# Shaping a nanobody against a DUF2247 protein

The target is a DUF2247 domain-containing protein from Pseudomonadota: MNLDLTAQKVRLSWKDILWGYGNKYLGWADVAAYARKMTLSDHDERVFKLSLINKSNILELKPVLEDLASEMRDYSPKNWLYVLLSDVFHRKEEFEDPLGEVEKIYADFDYPEEIESFVRYMPPKDGYIPSAHTYEENIARLYSHWEHYLNNGGGQG

The starting nanobody, numbered sequentially along its chain, is: QVQLQESGGGLVQAGGSLRLSCKASGILVSLLTTTWYRQAPGKERELVALITPDGGTNTVDSVKGRFTISRDNVQNTVYLEMNNLKPEDTAVYYCNANDEKTLLHYWGQGTQVTVSS

The predicted pose of the binder on its target:
């Protein structure tokens, strides 16, 4: 997956960047580009080193990033849940089945309850009865819940 | 008239095994996402496992390696094989099926699983 981190609403910490790199949501070029933009406001030598990563020195990336992120102990990838769901929502015309992408993210993050209301195969909890509505109404409800989640800061950034 | 019927629950000692069945009528189980949930007294219903029409399966981390979901299209039945059962697995187990084409949900009535220490 190749995300434009600077277009995201959520501010990612260096712990988030390390986790995203380790899970292949970010490539080395994504990390370097993010670091280059961060040099405008962060004068840390390690940020500068990351900004200089290129094809010839990729192996230097992870040790520097690990040092910047300090420690991954007790880390929760909640920001990535939000970022991935936001990315699919805003690019949904590029996906054959955007609700199917929600299902994949739901499973990948071990079924987080906070997004359950817009997972297509999950039954409603709020008294909504799908059989009393049209297919189109049922679909629209899923997208409405998804948008509400994104607008109300489900991912906390 | 779609109906789901769970069976296979009962009392078992810790470390034991059970196989739950969710038999569908009125619709082919091969067309459904079938999900097993459980609800212990005083707790909210929680997801356990699911199987999709294309045969993809997932289980939650708390039961991974112990529980296996499967489907038999000839018997029109989804199974939950539960091994190495623990007292904390004690709950009423429900199957839910979702028809992707209608977005309708169907529930079974539940089957009790009790694991004694």
């Amino acid at each position: 997956m190749n995300l434009d981190l600077t277009a995201q609403k959520v501010r990612l910490s260096w712990k988030d960047i390390l986790w995203g790199y380790g899970n292949k949501y970010l490539g080395w070029a994504d990390v370097a580009a993010y670091a280059r933009k961060m040099t405008l406001s962060d004068h840390d030598e390690r940020v500068f080193k990351l900004s200089l990563i290129n094809k010839s020195n990729i192996l230097e990336l992870k040790p520097v990033l690990e040092d910047l992120a300090s420690e991954m102990r007790d880390y929760s990838p909640k920001n990535w849940l939000y970022v991935l769901l936001s990315d699919v929502f805003h690019r949904k015309e590029e996906f054959e089945d955007p609700l199917g992408e929600v299902e994949k993210i739901y499973a990948d993050f071990d079924y987080p309850e906070e997004i359950e209301s817009f997972v297509r195969y999950m039954p409603p909890k709020d008294g909504y009865i799908p059989s009393a509505h049209t297919y189109e109404e049922n679909i629209a409800r899923l997208y409405s819940h998804w948008e509400h989640y994104l607008n109300n800061g489900g991912g906390q950034g | 008239q779609v109906q789901l019927q769970e069976s296979g629950g009962g009392l078992v000692q810790a470390g034991g095994s059970l196989r739950l069945s969710c038999k569908a009528s009125g619709i082919l189980v091969s067309l459904l996402t079938t999900t097993w949930y459980r609800q212990a007294p005083g707790k909210e219903r929680e997801l356990v496992a699911l199987i999709t029409p294309d045969g993809g399966t997932n289980t939650v981390d708390s039961v991974k390696g112990r529980f296996t979901i499967s489907r038999d299209n000839v018997q029109n039945t989804v199974y939950l094989e539960m091994n190495n059962l623990k007292p904390e697995d004690t709950a009423v187990y429900y199957c839910n099926a979702n028809d992707e084409k209608t977005l309708l949900h169907y529930w079974g009535q539940g089957t009790q699983v009790t694991v004694s220490s």

Every structure and change in binding here is a computational prediction, not an experimental observation.

## The CDR3 loop

What happens to binding when the nanobody takes the swap His105→Leu? It likely goes down. In CDR3, His105 rests against the target's Tyr121, Met122 and Pro123, whereas the leucine variant cannot be placed reliably. Perhaps a flat ring fits this surface better than a branched chain. The starting design remains the parent sequence, the best so far, on which the next round builds.

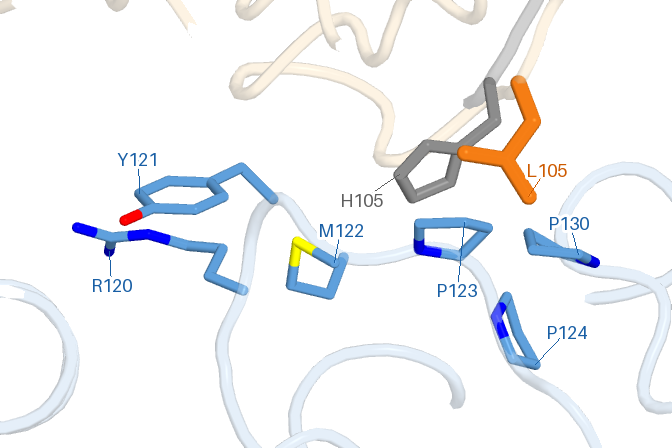
His105→Leu is shown near target Tyr121, Met122 and Pro123, with the old side chain gray, the new one orange and target residues blue. Each close-up shows one of several predicted models, with close polar atoms joined by dashes; the text goes by what most predictions agree on, which may be fewer bonds.

Up, down or flat: how does Leu103→Val/His105→Phe affect binding? Far down, by prediction. The binder's Leu103 normally reaches target Arg120 and the helical residues Tyr135, Asn138 and Ile139. The variant has no dependable pose. Valine may be too short to span that site, though this round alone cannot separate the swaps.

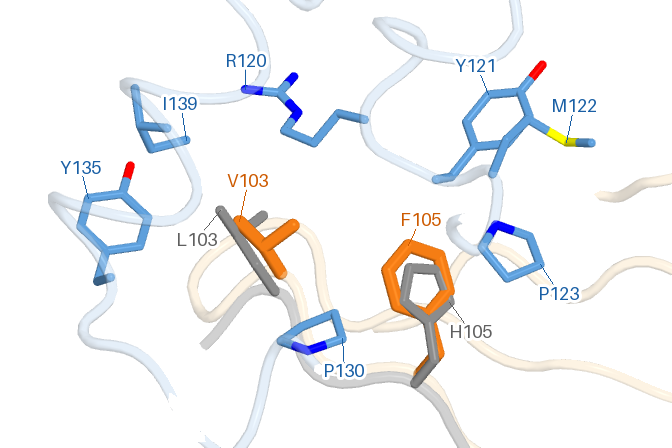
Leu103→Val/His105→Phe is shown with target Arg120, Tyr121, Pro123 and Tyr135.

Does Asn98→Ser/Leu103→Asp/Leu104→His bind less or more avidly than the parent sequence? Much less avidly, the model says. In the parent, Asn98 touches target Tyr121 and Leu104 lies on target Pro130 and Ser131. No clear arrangement emerges for the variant, and burying a charged aspartate in place of Leu103 is one plausible cost.

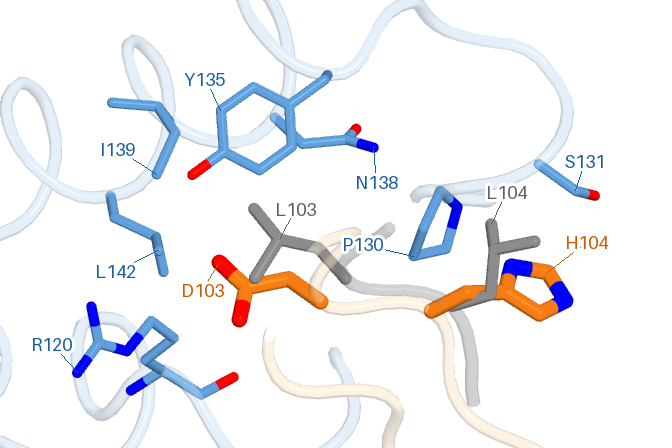
Leu103→Asp/Leu104→His is overlaid on the parent's pose near target Pro130, Tyr135 and Ile139.

Would you expect Leu103→Ala/Leu104→Asp to make a better or a worse binder? A far worse one is predicted, with no trustworthy pose. Both leucines give way to smaller side chains, presumably removing nonpolar packing around target Tyr135 and Pro130.

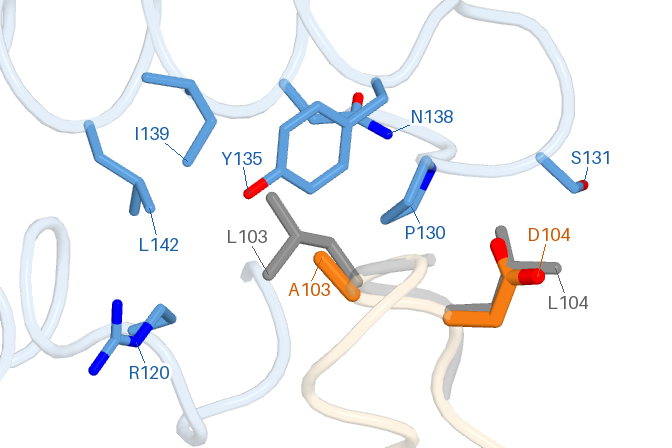
Leu103→Ala/Leu104→Asp is overlaid on the parent's pose near target Pro130, Ser131 and Tyr135.

What becomes of binding with Asn98→Asp/Leu104→His? It likely falls sharply. Even with the binder's Leu103 intact, the placement is uncertain. A new charge beside target Tyr121 could be responsible, as could a more polar side chain against target Pro130.

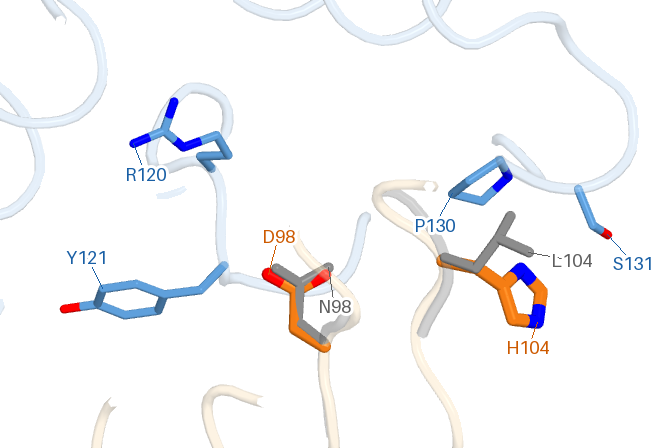
Asn98→Asp/Leu104→His is overlaid on the parent's pose beside target Tyr121, Pro130 and Ser131.

Does His105→Phe alone send binding up, down or nowhere? Up, in the prediction. Phenylalanine keeps histidine's contacts with target Tyr121, Met122 and Pro123 and adds Pro124 and Pro130. Aromatic faces stack well against proline rings, which may explain the gain. This variant becomes the parent sequence, and it points to Val103 as the trouble in the earlier pair.

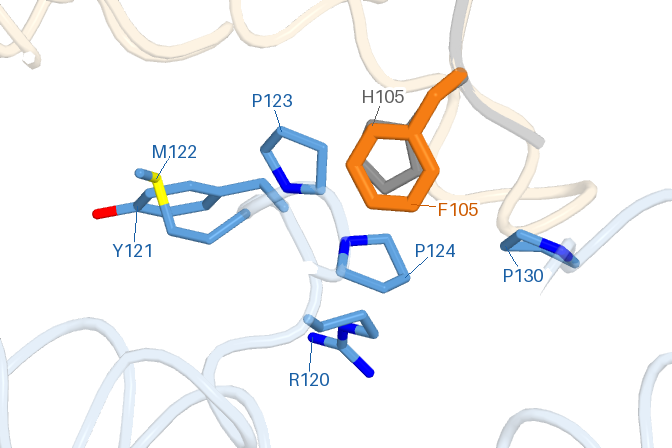
His105→Phe is shown among target Tyr121, Pro123, Pro124 and Pro130.

## CDR1 and CDR2 alongside CDR3

Is the target held less or more avidly after Thr33→Gly/Phe105→Met? Much less avidly, as computed, and the complex has no convincing geometry. Glycine removes the CDR1 side chain that touches target Tyr121, while flexible methionine replaces the ring lying among the target's prolines. Either loss could matter.

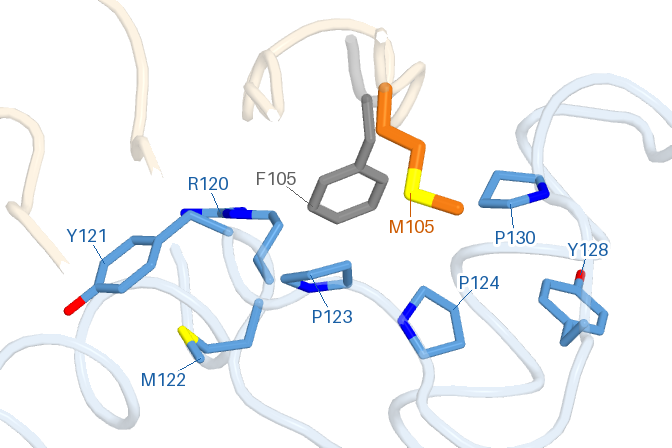
Phe105→Met is shown with target Tyr121, Pro123, Pro124 and Pro130.

Does Thr33→Ala/Asn58→Lys/Leu104→Pro give a better or a worse binder? A worse one, by prediction. Ala33 still meets target Tyr121, and Thr35 now touches target Met122. In CDR2, Lys58 keeps asparagine's contact with target Tyr111 and adds a salt bridge to target Asp110. Pro104, however, lets go of target Pro130 and Ser131, and its constrained backbone may distort CDR3.

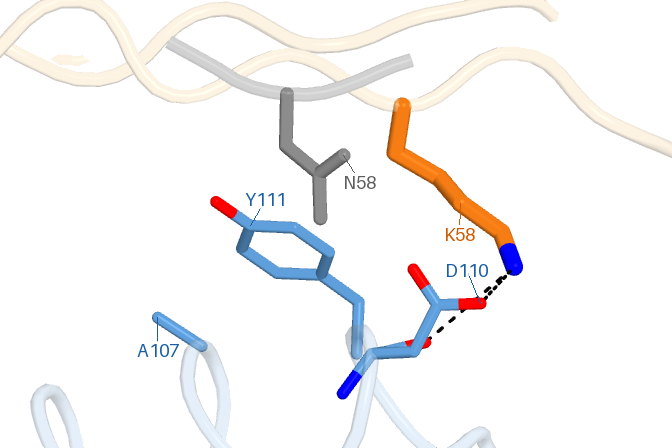
Asn58→Lys is shown beside target Ala107, Asp110 and Tyr111.

What happens to binding with Asn98→Gly/Lys101→Arg/Thr102→Lys? It likely drops steeply. The parent's Lys101 and Thr102 only graze the target around Tyr135, while Asn98 lies against target Tyr121. Glycine might forfeit that contact and loosen the loop, but without a reliable pose this is conjecture.

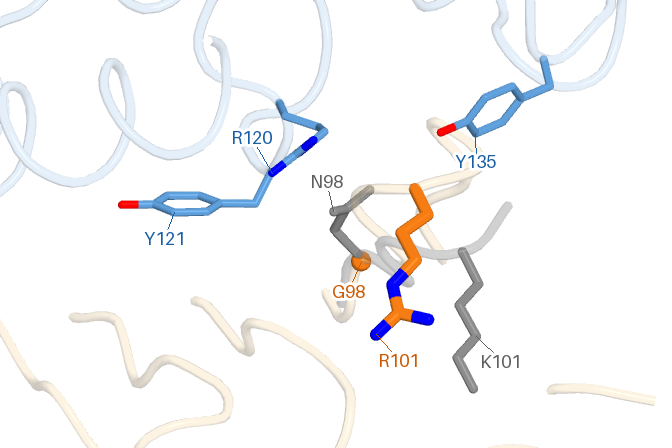
Asn98→Gly/Lys101→Arg is overlaid on the parent's pose near target Arg120, Tyr121 and Tyr135.

Up, down or flat for Thr57→Ile/Thr59→Asp/Leu103→Ile? Far down in the model, which finds no settled placement. Neither CDR2 threonine has a lasting contact with the target, so suspicion falls on position 103, where isoleucine branches closer to the backbone than leucine. Indirect effects from CDR2 remain possible.

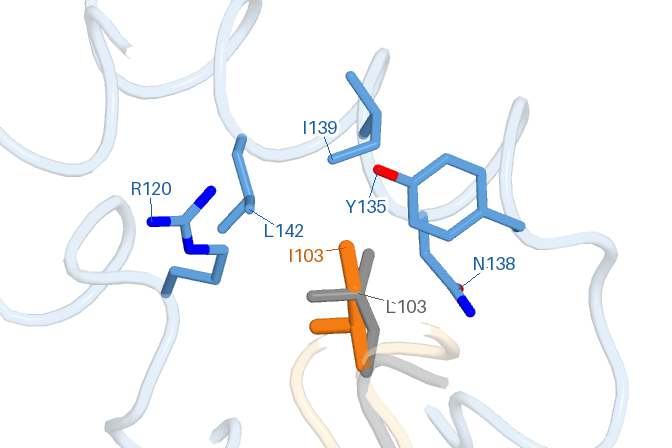
Leu103→Ile is shown with target Arg120, Tyr135, Asn138 and Ile139.

## Around the target's Tyr111 and Tyr121

Can you tell whether Asn58→Arg/Asn98→Phe binds less or more avidly? More avidly, the prediction says. Arg58 stays against target Tyr111 and gains a hydrogen bond to target Tyr106, although the binder's Leu50 slips off Tyr111. Phe98 covers target Arg120 as well as Tyr121, and the binder's Glu100 now also leans on that arginine. Both larger side chains plausibly fill out the interface, and they pass together into the new parent sequence.

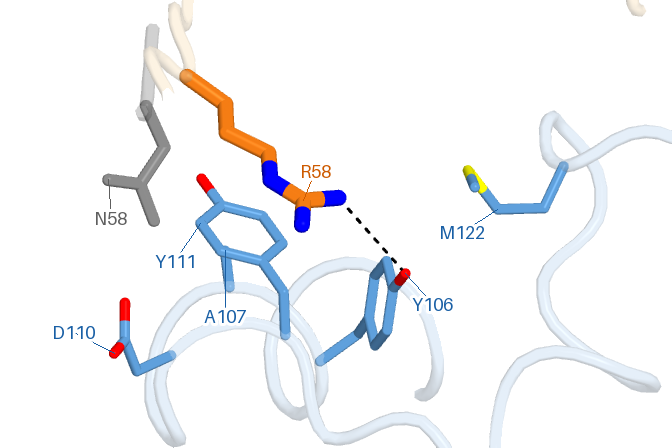
Asn58→Arg is shown with target Tyr106, Asp110 and Tyr111.

Is the binder better or worse for Leu50→Trp/Arg58→Lys? Worse, as modelled. In CDR2, Trp50 meets target Tyr106 and Tyr111 but gives up leucine's contact with target Tyr121. Lys58 trades the hydrogen bond to target Tyr106 for a salt bridge to target Asp110. The new contacts apparently do not repay the lost ones.

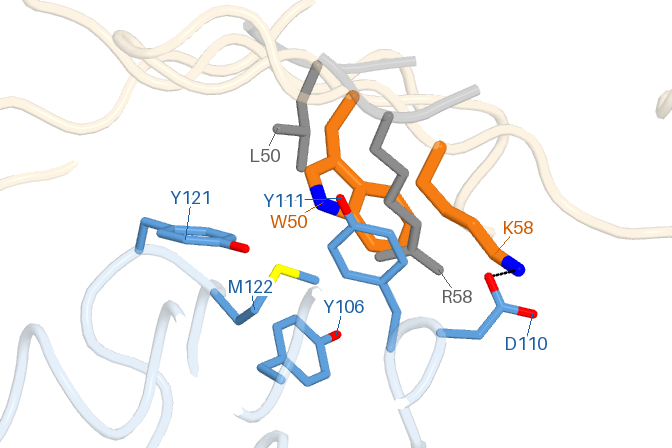
Leu50→Trp/Arg58→Lys is shown with target Tyr106, Asp110, Tyr111 and Tyr121.

What does Arg58→Asn/Phe105→His do to binding? It likely lowers it. Asn58 hydrogen-bonds to target Tyr111 instead of Tyr106, and His105 no longer reaches target Pro124 or Pro130. That agrees with the earlier preference for Phe105, though position 58 may contribute.

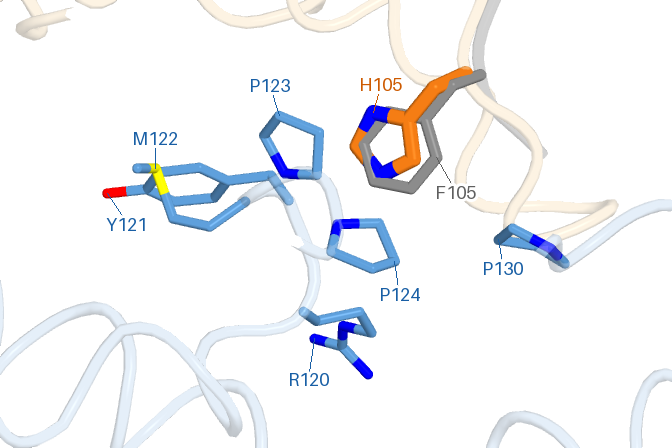
Phe105→His is shown near target Pro123, Pro124 and Pro130.

Does binding go up, go down or stay flat with Leu50→Tyr/Arg58→Leu? It is predicted to go far down. Tyr50 still touches target Tyr121 and Leu58 still touches target Tyr111, but the hydrogen bond to target Tyr106 disappears. In the binder's framework, Leu47 shifts from target Met122 to Tyr111, and Glu44 approaches the like-charged target Glu113. The whole face may be seated less comfortably.

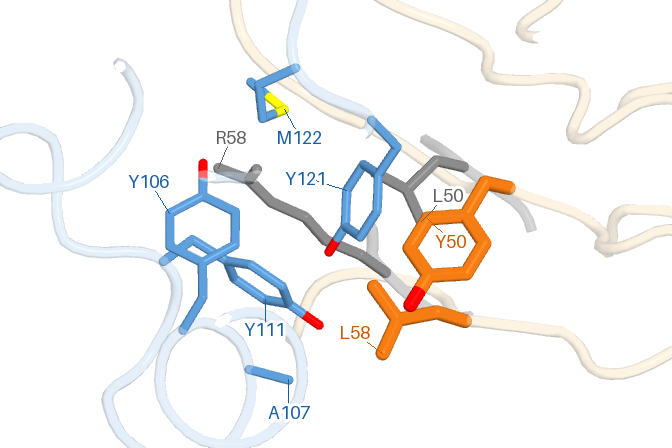
Leu50→Tyr/Arg58→Leu is shown with target Tyr106, Tyr111 and Tyr121.

## Around the target's Arg120

Will Glu100→Lys/Leu104→Asp bind less or more avidly? About equally, by prediction, so the parent sequence stays. Lys100 replaces a salt bridge to target Arg120 with a like-charge pairing, but also ends glutamate's proximity to the acidic target residues Asp97 and Glu103. Those effects may cancel. Asp104 loses hold of target Pro130 and Ser131, suggesting that this contact is dispensable or compensated here.

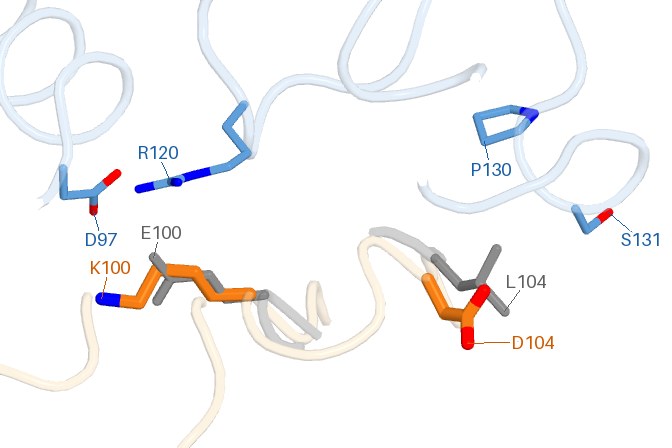
Glu100→Lys/Leu104→Asp is shown with target Asp97, Arg120, Pro130 and Ser131.

Does Phe98→Tyr make a better or a worse binder? A far worse one, the model predicts. The ring still lies on target Arg120 and Tyr121, but Arg58 loses its hydrogen bond to target Tyr106 and Leu47 leaves target Met122. The added hydroxyl may be hard to accommodate, though the contacts hardly explain so large a drop.

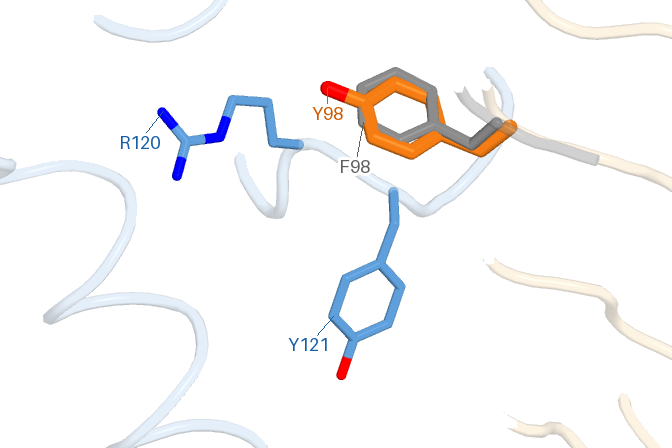
Phe98→Tyr is shown against target Arg120 and Tyr121.

What happens to binding with Thr52→Ile/Arg58→Tyr/Glu100→Tyr? It likely goes up, and all three swaps are kept. In CDR2, Ile52 presses on target Tyr121, which threonine only brushes. Tyr58 lies against target Tyr111, now joined by the binder's Leu50, but lacks the hydrogen bond to target Tyr106. Tyr100 stays on target Arg120, shedding both the salt bridge and the repulsion from target Asp97 and Glu103. Better packing seems to outweigh the lost polar bonds, although no single swap can claim the gain.

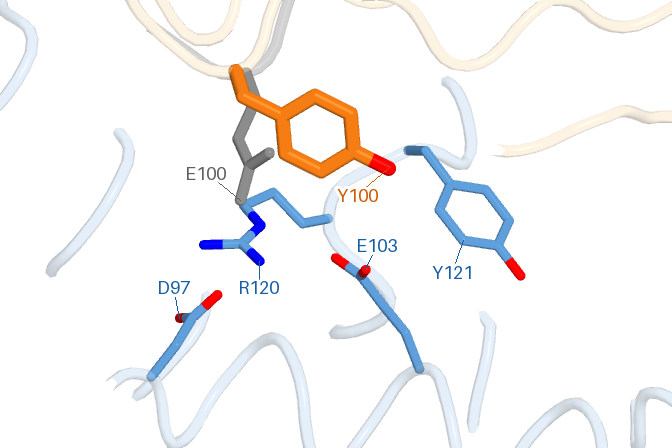
Glu100→Tyr is shown with target Asp97, Glu103, Arg120 and Tyr121.

## The interface as a whole

The best design carries Thr52→Ile/Asn58→Tyr/Asn98→Phe/Glu100→Tyr/His105→Phe. Its interface is modelled with confidence, and it is predicted to bind far better than the start.

Its sequence is: QVQLQESGGGLVQAGGSLRLSCKASGILVSLLTTTWYRQAPGKERELVALIIPDGGTYTVDSVKGRFTISRDNVQNTVYLEMNNLKPEDTAVYYCNAFDYKTLLFYWGQGTQVTVSS

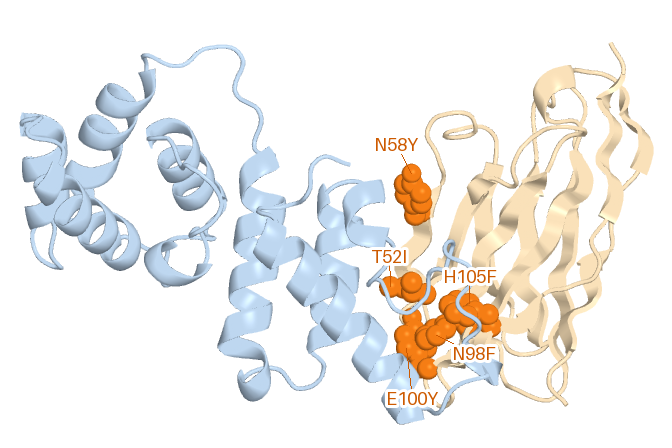
The final complex shows the target in pale blue and the binder in pale orange, with side chains that differ from the start as orange spheres.

So what does this target want? The predictions favor nonpolar and aromatic side chains around its loop from Arg120 to Pro124. On the binder, that means phenylalanine at 105 against the prolines, phenylalanine at 98 against target Arg120 and Tyr121, and leucine at 103 reaching the helix around target Tyr135. Ile52, Tyr58 and Tyr100 are favored as a group, with Leu50 spanning target Tyr111 and Tyr121.

The predictions argue against tyrosine at binder position 98, leucine at 105 and valine at 103. Other replacements of Leu103, and bulky rings at 50, also fare poorly, though only tested alongside other swaps. Salt bridges appear to be a weak guide: neither variant that pairs Lys58 with target Asp110 improves on its parent, and the best predicted interface relies on close packing without any.